Target, a hydrogenase maturation protease from Clostridia: MEVLMIYNDLIDDIKSADYVLFGLGKEIYSSDDTEIYDNLKKLFASMEHVNYFIVSTDKAGTIRNCGLNERRIVCPVNENNAEEEEKQWDFYNKWLSSSLAKKLVIVELGEDFSNPNVIRWPFERIVMINQKAKMYRVHSTFYQIPKEIGDRACAFEMNGAQFIKELVKCC

Starting antibody Fv, with its heavy chain (HC) and light chain (LC) each numbered sequentially: VH: QVQLVQSGAEVKKPGSSVKVSCKASGYTFTDYLMHWVRQAPGQGLEWIGVIYPEQGGTAYNQKFKGRATITADKSTSTAYMELSSLRSEDTAVYYCARSSVYDLAGFFGLDVWGQGTLVTVSS VL: QIQLTQSPSSLSASVGDRVTITCSASSSLLYIYWYQQKPGKAPKAWIYKTSKLESGVPSRFSGSGSGTDYTLTISSLQPEDFATYYCQQDDSMESTFGGGTKVEIK

Co-folded model of the target and the binder:
């Protein structure tokens, strides 16, 4: 019952947000769950009217080949198309800047410290700077929230791929 | 003409506070972030913190957290940095510098700098 | 907090020389920024996003690098290039600068 309220709270926040930012880390793109990309497709299909953007730290850029809206994805460390990812990074920055002073919901899933300059640190700074931002951080180990943003962030000690699997059941 | 004009030099005693101002002109103040950076005599640059003037959201270098307070007044296009419990090692030139909100995901280049304000802390 | 180490801390070179300044980071970065500072003046933005020249910066300047190792190069040193050059990272929660490289002309 209380677990279902947490997922429903996130879904409610997403539906009422002006902007929704997803960060997808290693627990997502290195998951041994064969359904992870199908679950991602289900999640984002339920969000057709949501103004979202997806940031991934996958060097292989595999998320671009799983049927999602590629115009709303950036993989800045993708080794297979670095020039196009740089252009997409510029678009992402403009999108994120438009979220200032607006309700922004950040969903950070399974990100660690191997590329902290892509998701980890920028997401924390945005919550500090945009006082209408709220973050959900999900990781099996690295779920801890800096004290500076504790009142506008929620931590989940959980594998990111498993969190997606449970979240789509509430859609 | 984009300009950042800072308040004049200050001489302070240990244990006191200083508040440095930075008045912006030639651009829309709330479209940019405002940073504070200091430089001790003969030393390099040290970042203090940043403010988003539209909402007043701030981030600080941990070294200064608890002593530095960065604020902004949208109606006068002016940013402020107050440093309390001053020590002799706080003697430095204090700069304001702006960055674009369009590089918000990190990578804030400081494209325009104020002229600097010398703060001297001596007994 | 990411530490930036600049090398050398100072150098002397002749007009027309090729000058290379390095900046090494304690952790991998996406971009680095460079600033030029002349004595008694505020720093000026010089190179942004590793390799992109700010408006008005002469084409003899270039920036390159990736990961932890970055360089600023002056292909043919001119008298007006006397300055201290600082690198900056902004990838962490706290922005940091390198210690600076002072360029002096013989």
């Amino acid at each position: 019952m209380e677990v279902l309220m947490i997922y429903n709270d996130l879904i409610d926040d997403i539906k009422s947000a002006d902007y929704v930012l997803f960060g997808l880390g290693k627990e997502i793109y290195s998951s041994d769950d064969t359904e992870i990309y199908d679950n991602l497709k289900k999640l984002f299909a339920s969000m057709e009217h949501v103004n979202y953007f997806i940031v991934s730290t996958d060097k292989a850029g595999t998320i671009r080949n799983c049927g999602l809206n590629e115009r709303r994805i950036v993989c800045p460390v993708n080794e297979n198309n670095a020039e196009e990812e740089e252009k997409q990074w510029d678009f992402y920055n403009k999108w994120l800047s438009s979220s200032l002073a607006k309700k922004l919901v950040i969903v950070e899933l399974g990100e660690d410290f191997s590329n902290p300059n892509v998701i980890r640190w920028p997401f924390e700074r945005i919550v500090m700077i945009n006082q209408k931002a709220k973050m959900y951080r999900v990781h099996s180990t690295f779920y801890q929230i800096p004290k500076e943003i504790g009142d506008r962030a929620c931590a989940f000690e959980m594998n990111g791929a498993q969190f997606i699997k449970e979240l789509v059941k509430c859609c | 003409q984009v300009q950042l004009v800072q308040s004049g030099a200050e001489v302070k005693k240990p244990g006191s506070s200083v508040k440095v101002s930075c008045k912006a002109s030639g651009y829309t103040f709330t479209d940019y972030l405002m940073h504070w950076v200091r430089q001790a005599p003969g030393q390099g640059l040290e970042w203090i913190g940043v403010i988003y003037p539209e909402q007043g959201g701030t981030a600080y270098n941990q070294k200064f957290k608890g002593r530095a307070t960065i604020t902004a007044d949208k109606s006068t296009s002016t940013a402020y940095m107050e440093l309390s419990s001053l020590r002799s090692e706080d003697t430095a030139v204090y700069y304001c510098a702006r960055s674009s909100v369009y590089d918000l995901a990190g990578f804030f280049g400081l494209d325009v700098w104020g002229q600097g304000t010398l703060v001297t802390v001596s007994s | 907090q990411i530490q930036l180490t600049q090398s050398p801390s100072s150098l002397s070179a002749s007009v027309g020389d090729r000058v290379t300044i390095t900046c090494s980071a304690s952790s991998s970065l996406l971009y680095i920024y460079w600033y030029q500072q002349k004595p008694g003046k505020a720093p000026k933005a010089w190179i942004y996003k590793t390799s992109k020249l700010e408006s008005g910066v002469p084409s003899r300047f270039s920036g390159s690098g990736s990961g932890t190792d970055y360089t600023l190069t002056i292909s043919s040193l001119q008298p007006e290039d006397f300055a201290t050059y600082y690198c900056q990272q902004d990838d962490s929660m706290e922005s940091t600068f390198g210690g600076g490289t002072k360029v002096e002309i013989k």

Every structure and every change in binding here is a prediction, not a measurement.

## Trial 1: LC L30R

Does the LC L30R variant retain less affinity for the target than the starting design?

No, it is predicted to hold more, and it becomes the working design. In CDR-L1, arginine rests against target W89 just as leucine did, while neighbouring LC Y31 gains a hydrogen bond to target E86. Arginine's long stem probably preserves the nonpolar contact while its charged tip suits the acidic surroundings.

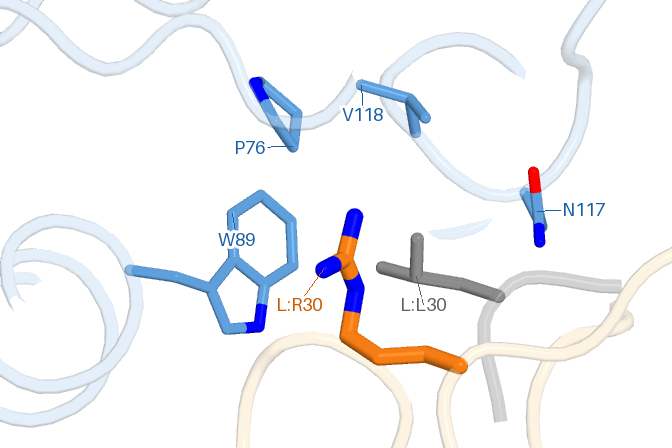
LC L30R near target P76, W89 and N117, with the old side chain gray, the new one orange and target residues blue. Here and below, any dashes link polar atoms that lie close in one sampled model; the discussion ignores those that don't recur across predictions.

## Trial 2: HC L104I

The HC L104I variant binds better than the working design: agree or disagree?

Disagree; predicted binding is about equal, so leucine stays. At this CDR-H3 position, isoleucine keeps the backbone hydrogen bond to target N93 and the contacts with L96, S97 and I126. It loses target L100, and HC F107 loses target W89, at no evident cost.

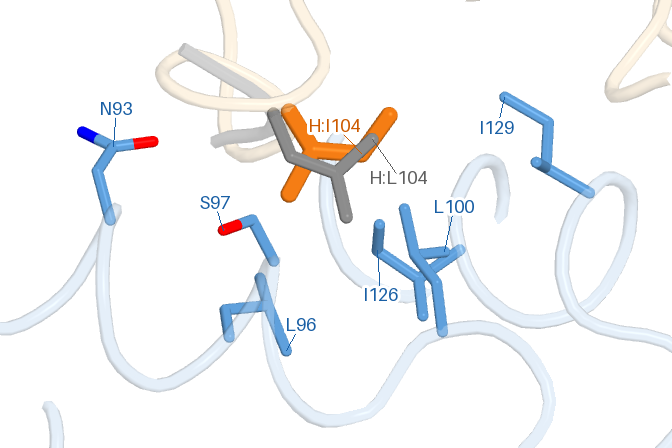
HC L104I among target N93, L96, S97, L100, I126 and I129.

## Trial 3: LC I32L

What do you predict LC I32L does to complex formation?

It is predicted to leave complex formation essentially unaffected, and is not kept. Neither side chain makes a lasting target contact from this CDR-L1 position, which may be why the swap matters little.

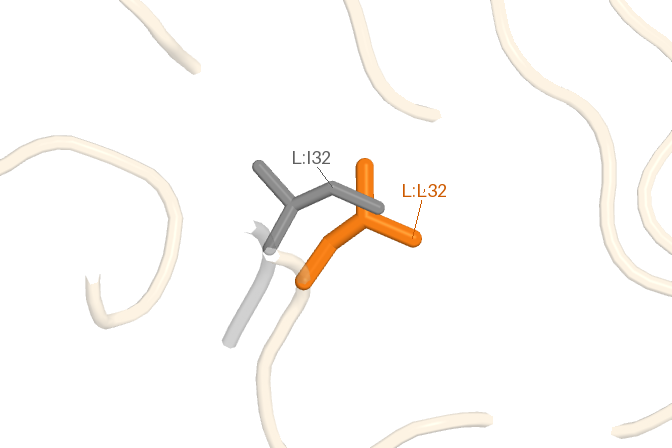
LC I32L, with no target residue close enough to be drawn.

## Trial 4: HC D103A

Would you keep the HC D103A variant or drop it?

Either way, computed binding hardly shifts, and aspartate stays. This CDR-H3 residue only grazes target N93, and alanine grazes N93 and R125. Elsewhere, HC Q55 gains a hydrogen bond to target N130 and HC Y102 meets target K94. These gains may offset the losses: HC K65 no longer leans on target E148, and HC A105 gives up target W89 and its backbone hydrogen bond to N93.

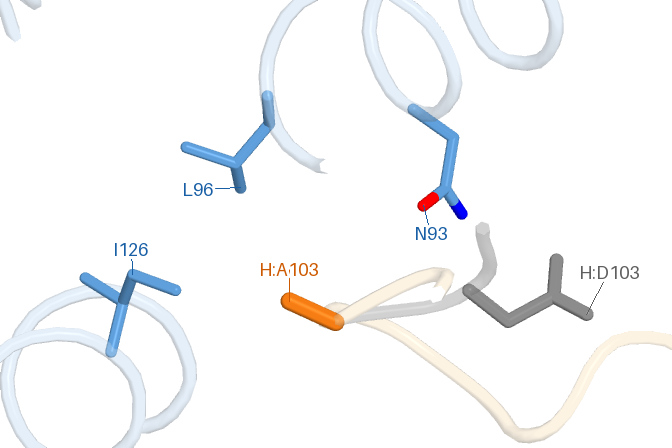
HC D103A near target N93, L96 and I126, with the old binder laid onto the new pose.

## Trial 5: HC G57A

What's the verdict on HC G57A?

Unfavourable, with far weaker predicted binding, so glycine stays. This CDR-H2 glycine lightly brushes target M128, I129 and Q131. The alanine variant cannot be placed reliably on the target, so its contacts are unknown. There may be no room for a methyl group, or the loop may need a backbone shape that glycine adopts more easily.

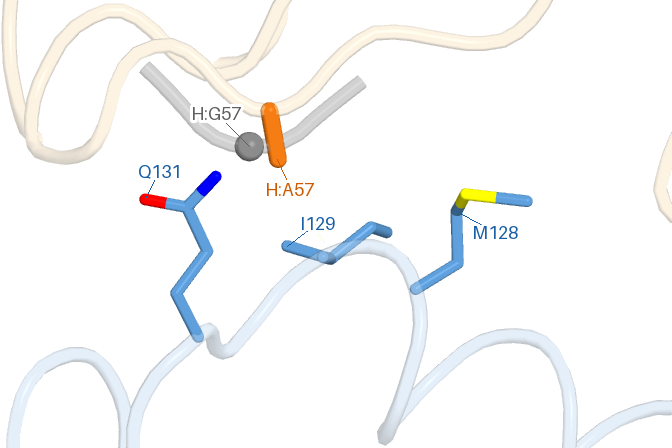
HC G57A beside target M128, I129 and Q131.

## Trial 6: HC A105H and G106E

Does the variant with HC A105H and G106E retain less affinity than the working design?

Yes, it is predicted to retain less, and both CDR-H3 substitutions are dropped. Histidine keeps alanine's contacts with target W89 and Y92 and adds P122, but loses the backbone hydrogen bond to N93. Glutamate only skims target W89 and N93, where glycine skimmed R125. HC A59 and F107 also lose packing, and LC Y31 its bond to target E86. Added bulk may displace the loop, though neither substitution can be blamed alone.

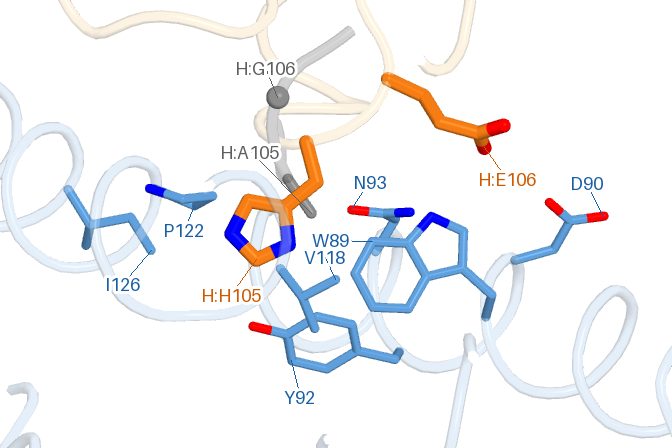
HC A105H and G106E near target W89, Y92, N93 and P122.

## Trial 7: HC Q55Y and LC D91T

Combining HC Q55Y with LC D91T makes a better binder: agree or disagree?

Disagree; modelled binding is far worse, and neither is kept. In CDR-H2, tyrosine still lies against target A101 and Q131 and reaches K132, but hydrogen-bonds to the backbone of A101 instead of Q131. In CDR-L3, threonine touches target N117 without aspartate's hydrogen bond. HC L104 also loses target S97, and LC M93 loses target W121. The altered polar contacts may matter, but each substitution's share is unclear.

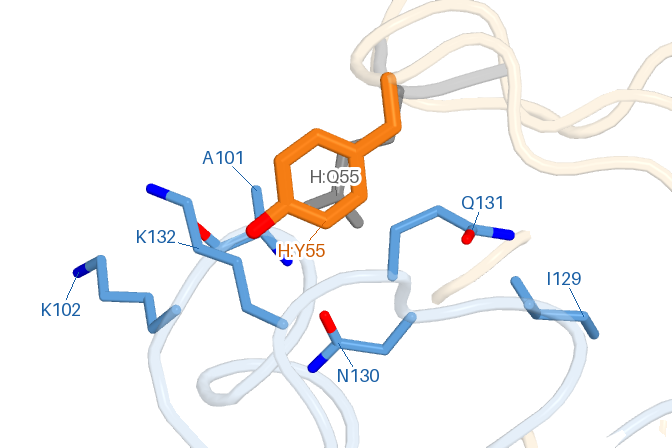
HC Q55Y near target A101, N130, Q131 and K132.

## Trial 8: HC L104I and LC E94G

How do you expect HC L104I with LC E94G to affect complex formation?

Complex formation is predicted to be favoured, and both join the working design. Isoleucine keeps all of leucine's contacts and adds target I129. LC position 94, in CDR-L3, has no stable target contact before or after, but its neighbours rearrange: LC D91 moves from target N117 to W121, LC S92 gains target P122, and LC M93 loses target E124. Since HC L104I alone made little difference, glycine plausibly helps by letting this loop resettle, although the pair may act together.

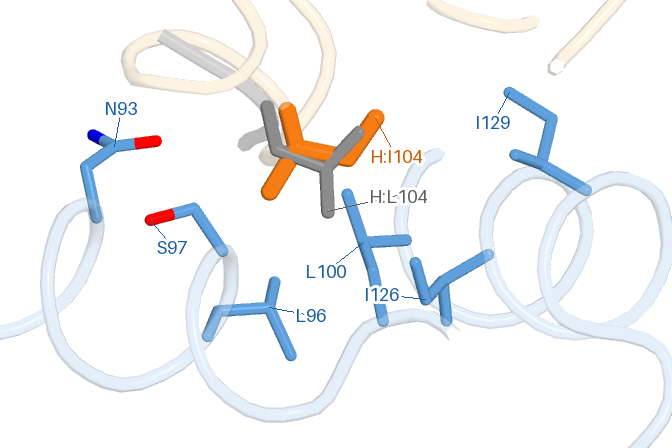
HC L104I among target L96, L100, I126 and I129.

## Trial 9: HC A105P

Would you keep HC A105P or drop it?

Drop it; predicted binding suffers greatly. Proline keeps the contacts with target W89 and Y92 and presses against N93 and L96, but the backbone hydrogen bond to N93 disappears, and HC I104 loses target I129. Proline has no backbone NH to donate. Yet that bond vanished harmlessly in trial 4, so the ring's bulk or rigidity probably contributes.

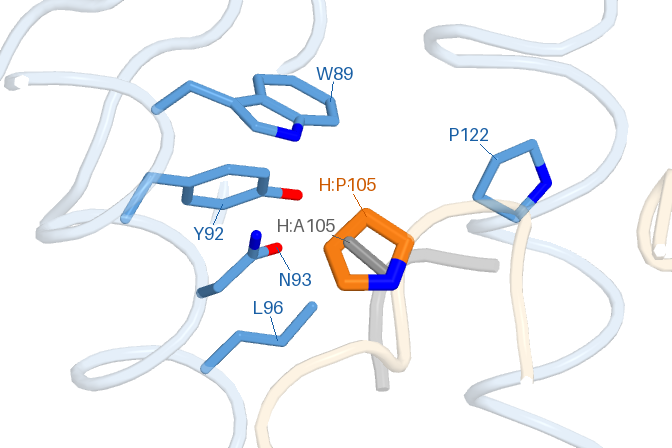
HC A105P beside target W89, Y92, N93 and L96.

## Trial 10: LC L29I

What's the verdict on LC L29I?

Neutral: computed binding is about the same, and leucine stays. Neither residue holds a target contact from this CDR-L1 position. HC A59 loses target M128 without an apparent penalty.

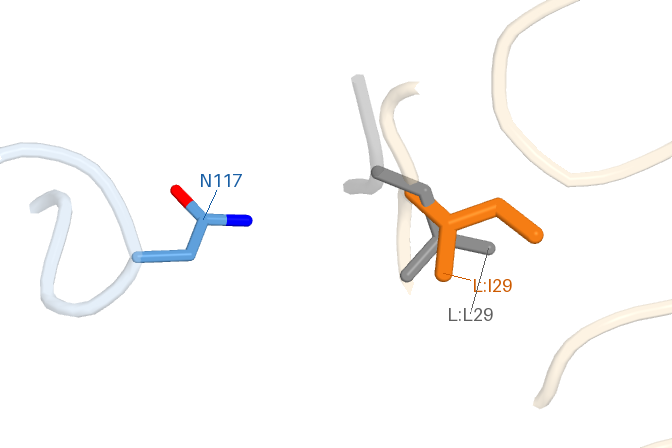
LC L29I near target N117.

## Trial 11: HC L33G and Y102V

Does the variant with HC L33G and Y102V retain less affinity than the working design?

Yes, far less by prediction, so both are dropped. Glycine removes CDR-H1 leucine's faint contact with target I129. In CDR-H3, tyrosine's light touches on target N93, K94 and S97 give way to a backbone hydrogen bond from valine to N93. Despite gains in CDR-L3, HC V101 loses target L100, LC M93 loses target W121, and LC R30 loses the salt bridge it makes to target E86 in the working design. Shrinking two side chains may leave the loops poorly supported, but their effects cannot be separated.

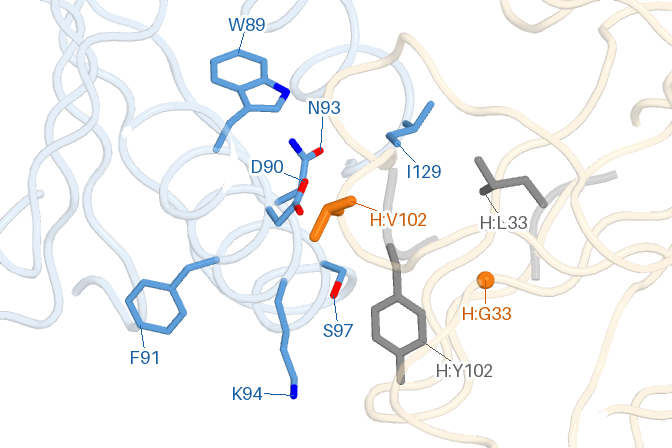
HC Y102V and L33G with target N93, K94, S97 and I129.

## Trial 12: HC Q55Y

HC Q55Y by itself improves on the working design: agree or disagree?

Disagree; it is expected to bind worse, and glutamine stays. Glutamine fits against target A101 and Q131 and hydrogen-bonds to both backbones, whereas tyrosine here merely brushes L100 and Q131. The salt bridge from LC R30 to target E86 also goes, as does packing on target M128 and I129. A slim amide seems to suit these backbone groups better than an aromatic ring.

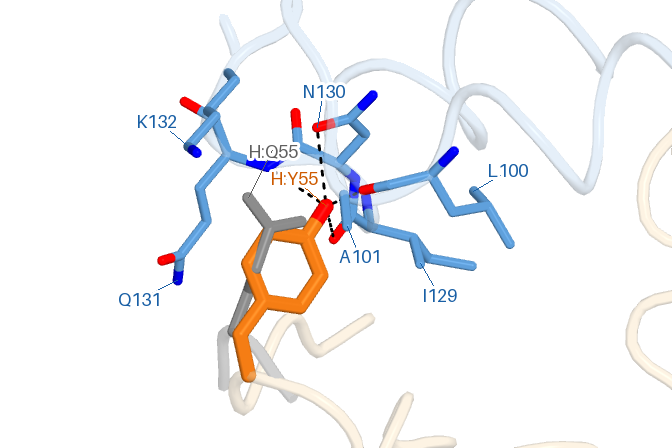
HC Q55Y near target L100, A101 and Q131.

## Trial 13: HC I104L

What do you predict for complex formation with the reversion HC I104L?

It is predicted to be about unchanged, and isoleucine stays. Leucine keeps the backbone hydrogen bond to target N93 and the contacts with L96 and L100, while losing S97, I126 and I129. Either isomer seems to serve, which points to LC E94G as the likelier source of the gain in trial 8.

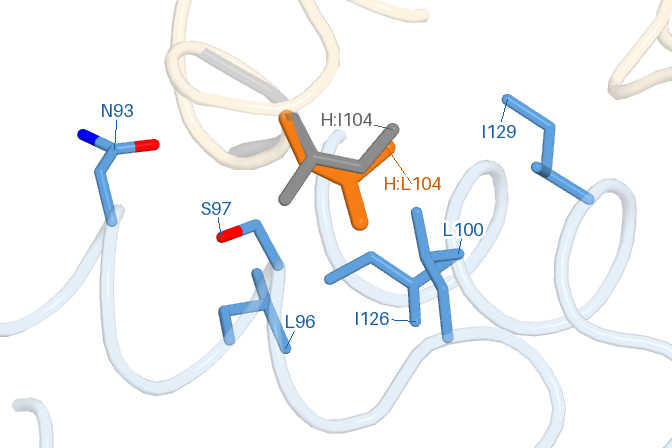
HC I104L among target N93, L96, L100 and I129.

## Trial 14: HC I104T

Is HC I104T a substitution to keep or to drop?

Drop it; modelled binding falls sharply. Threonine hydrogen-bonds to target S97 and still touches L100, but gives up L96, I126 and I129. Both it and HC A105 lose their backbone hydrogen bonds to target N93. Threonine branches like isoleucine but is probably too small and polar for this hydrophobic patch.

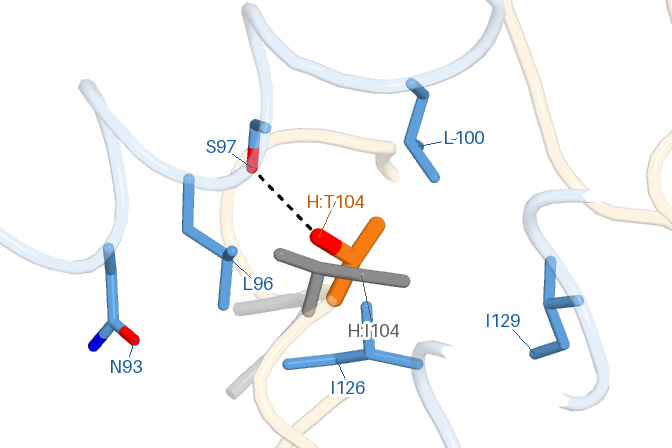
HC I104T among target L96, S97, L100, I126 and I129.

## Trial 15: LC M93K

What's the verdict on LC M93K?

Favourable: predicted binding improves greatly, and lysine joins the working design. Like methionine, it lies against target W121 from CDR-L3, and the only added contact is between HC Y102 and target K94. The contacts do not explain so large a gain. Attraction to nearby target E124 is possible, but no salt bridge appears.

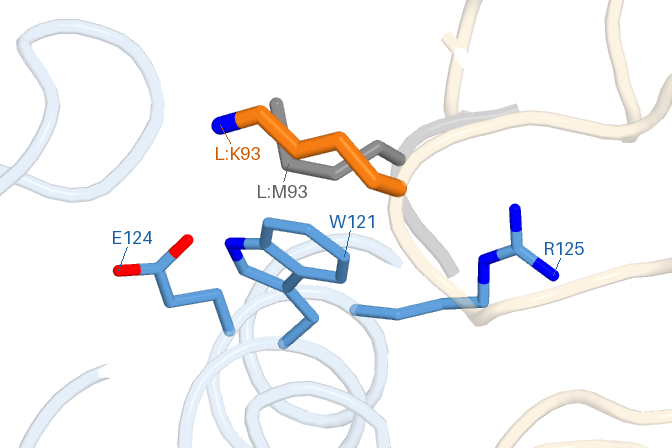
LC M93K beside target W121, E124 and R125.

## What this target wants

The best design carries HC L104I with LC L30R, M93K and E94G. It is predicted to bind far better than the start, through a confidently modelled interface.

Final design: VH: QVQLVQSGAEVKKPGSSVKVSCKASGYTFTDYLMHWVRQAPGQGLEWIGVIYPEQGGTAYNQKFKGRATITADKSTSTAYMELSSLRSEDTAVYYCARSSVYDIAGFFGLDVWGQGTLVTVSS VL: QIQLTQSPSSLSASVGDRVTITCSASSSLRYIYWYQQKPGKAPKAWIYKTSKLESGVPSRFSGSGSGTDYTLTISSLQPEDFATYYCQQDDSKGSTFGGGTKVEIK

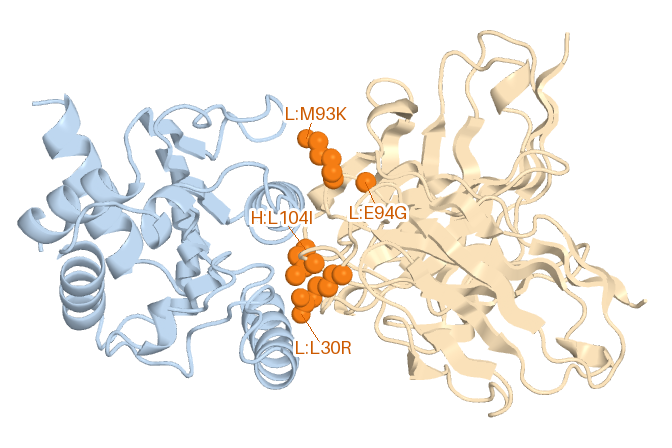
The final complex, with the target pale blue, the binder pale orange and side chains that differ from the start as orange spheres.

On the heavy chain, the predictions favour leucine or isoleucine at position 104 against the hydrophobic patch around target L96 and L100, and glutamine at 55 to bond with the target backbone. Aromatic residues, none substituted here, add packing: HC Y52 on target L100 and I129, HC F107 on target W89, and HC F108 on target R125.

On the light chain, they favour long, positively charged side chains at 30 and 93, lying against target W89 and W121 respectively, and probably glycine at 94. Salt bridges join LC R30, K49 and D90 to target E86, D90 and R125, in that order.

The predictions argue against threonine at HC 104, tyrosine at HC 55, proline at HC 105 and even a methyl group added to HC G57. They also disfavour enlarging HC A105 and G106 together, or trimming HC L33 and Y102 together.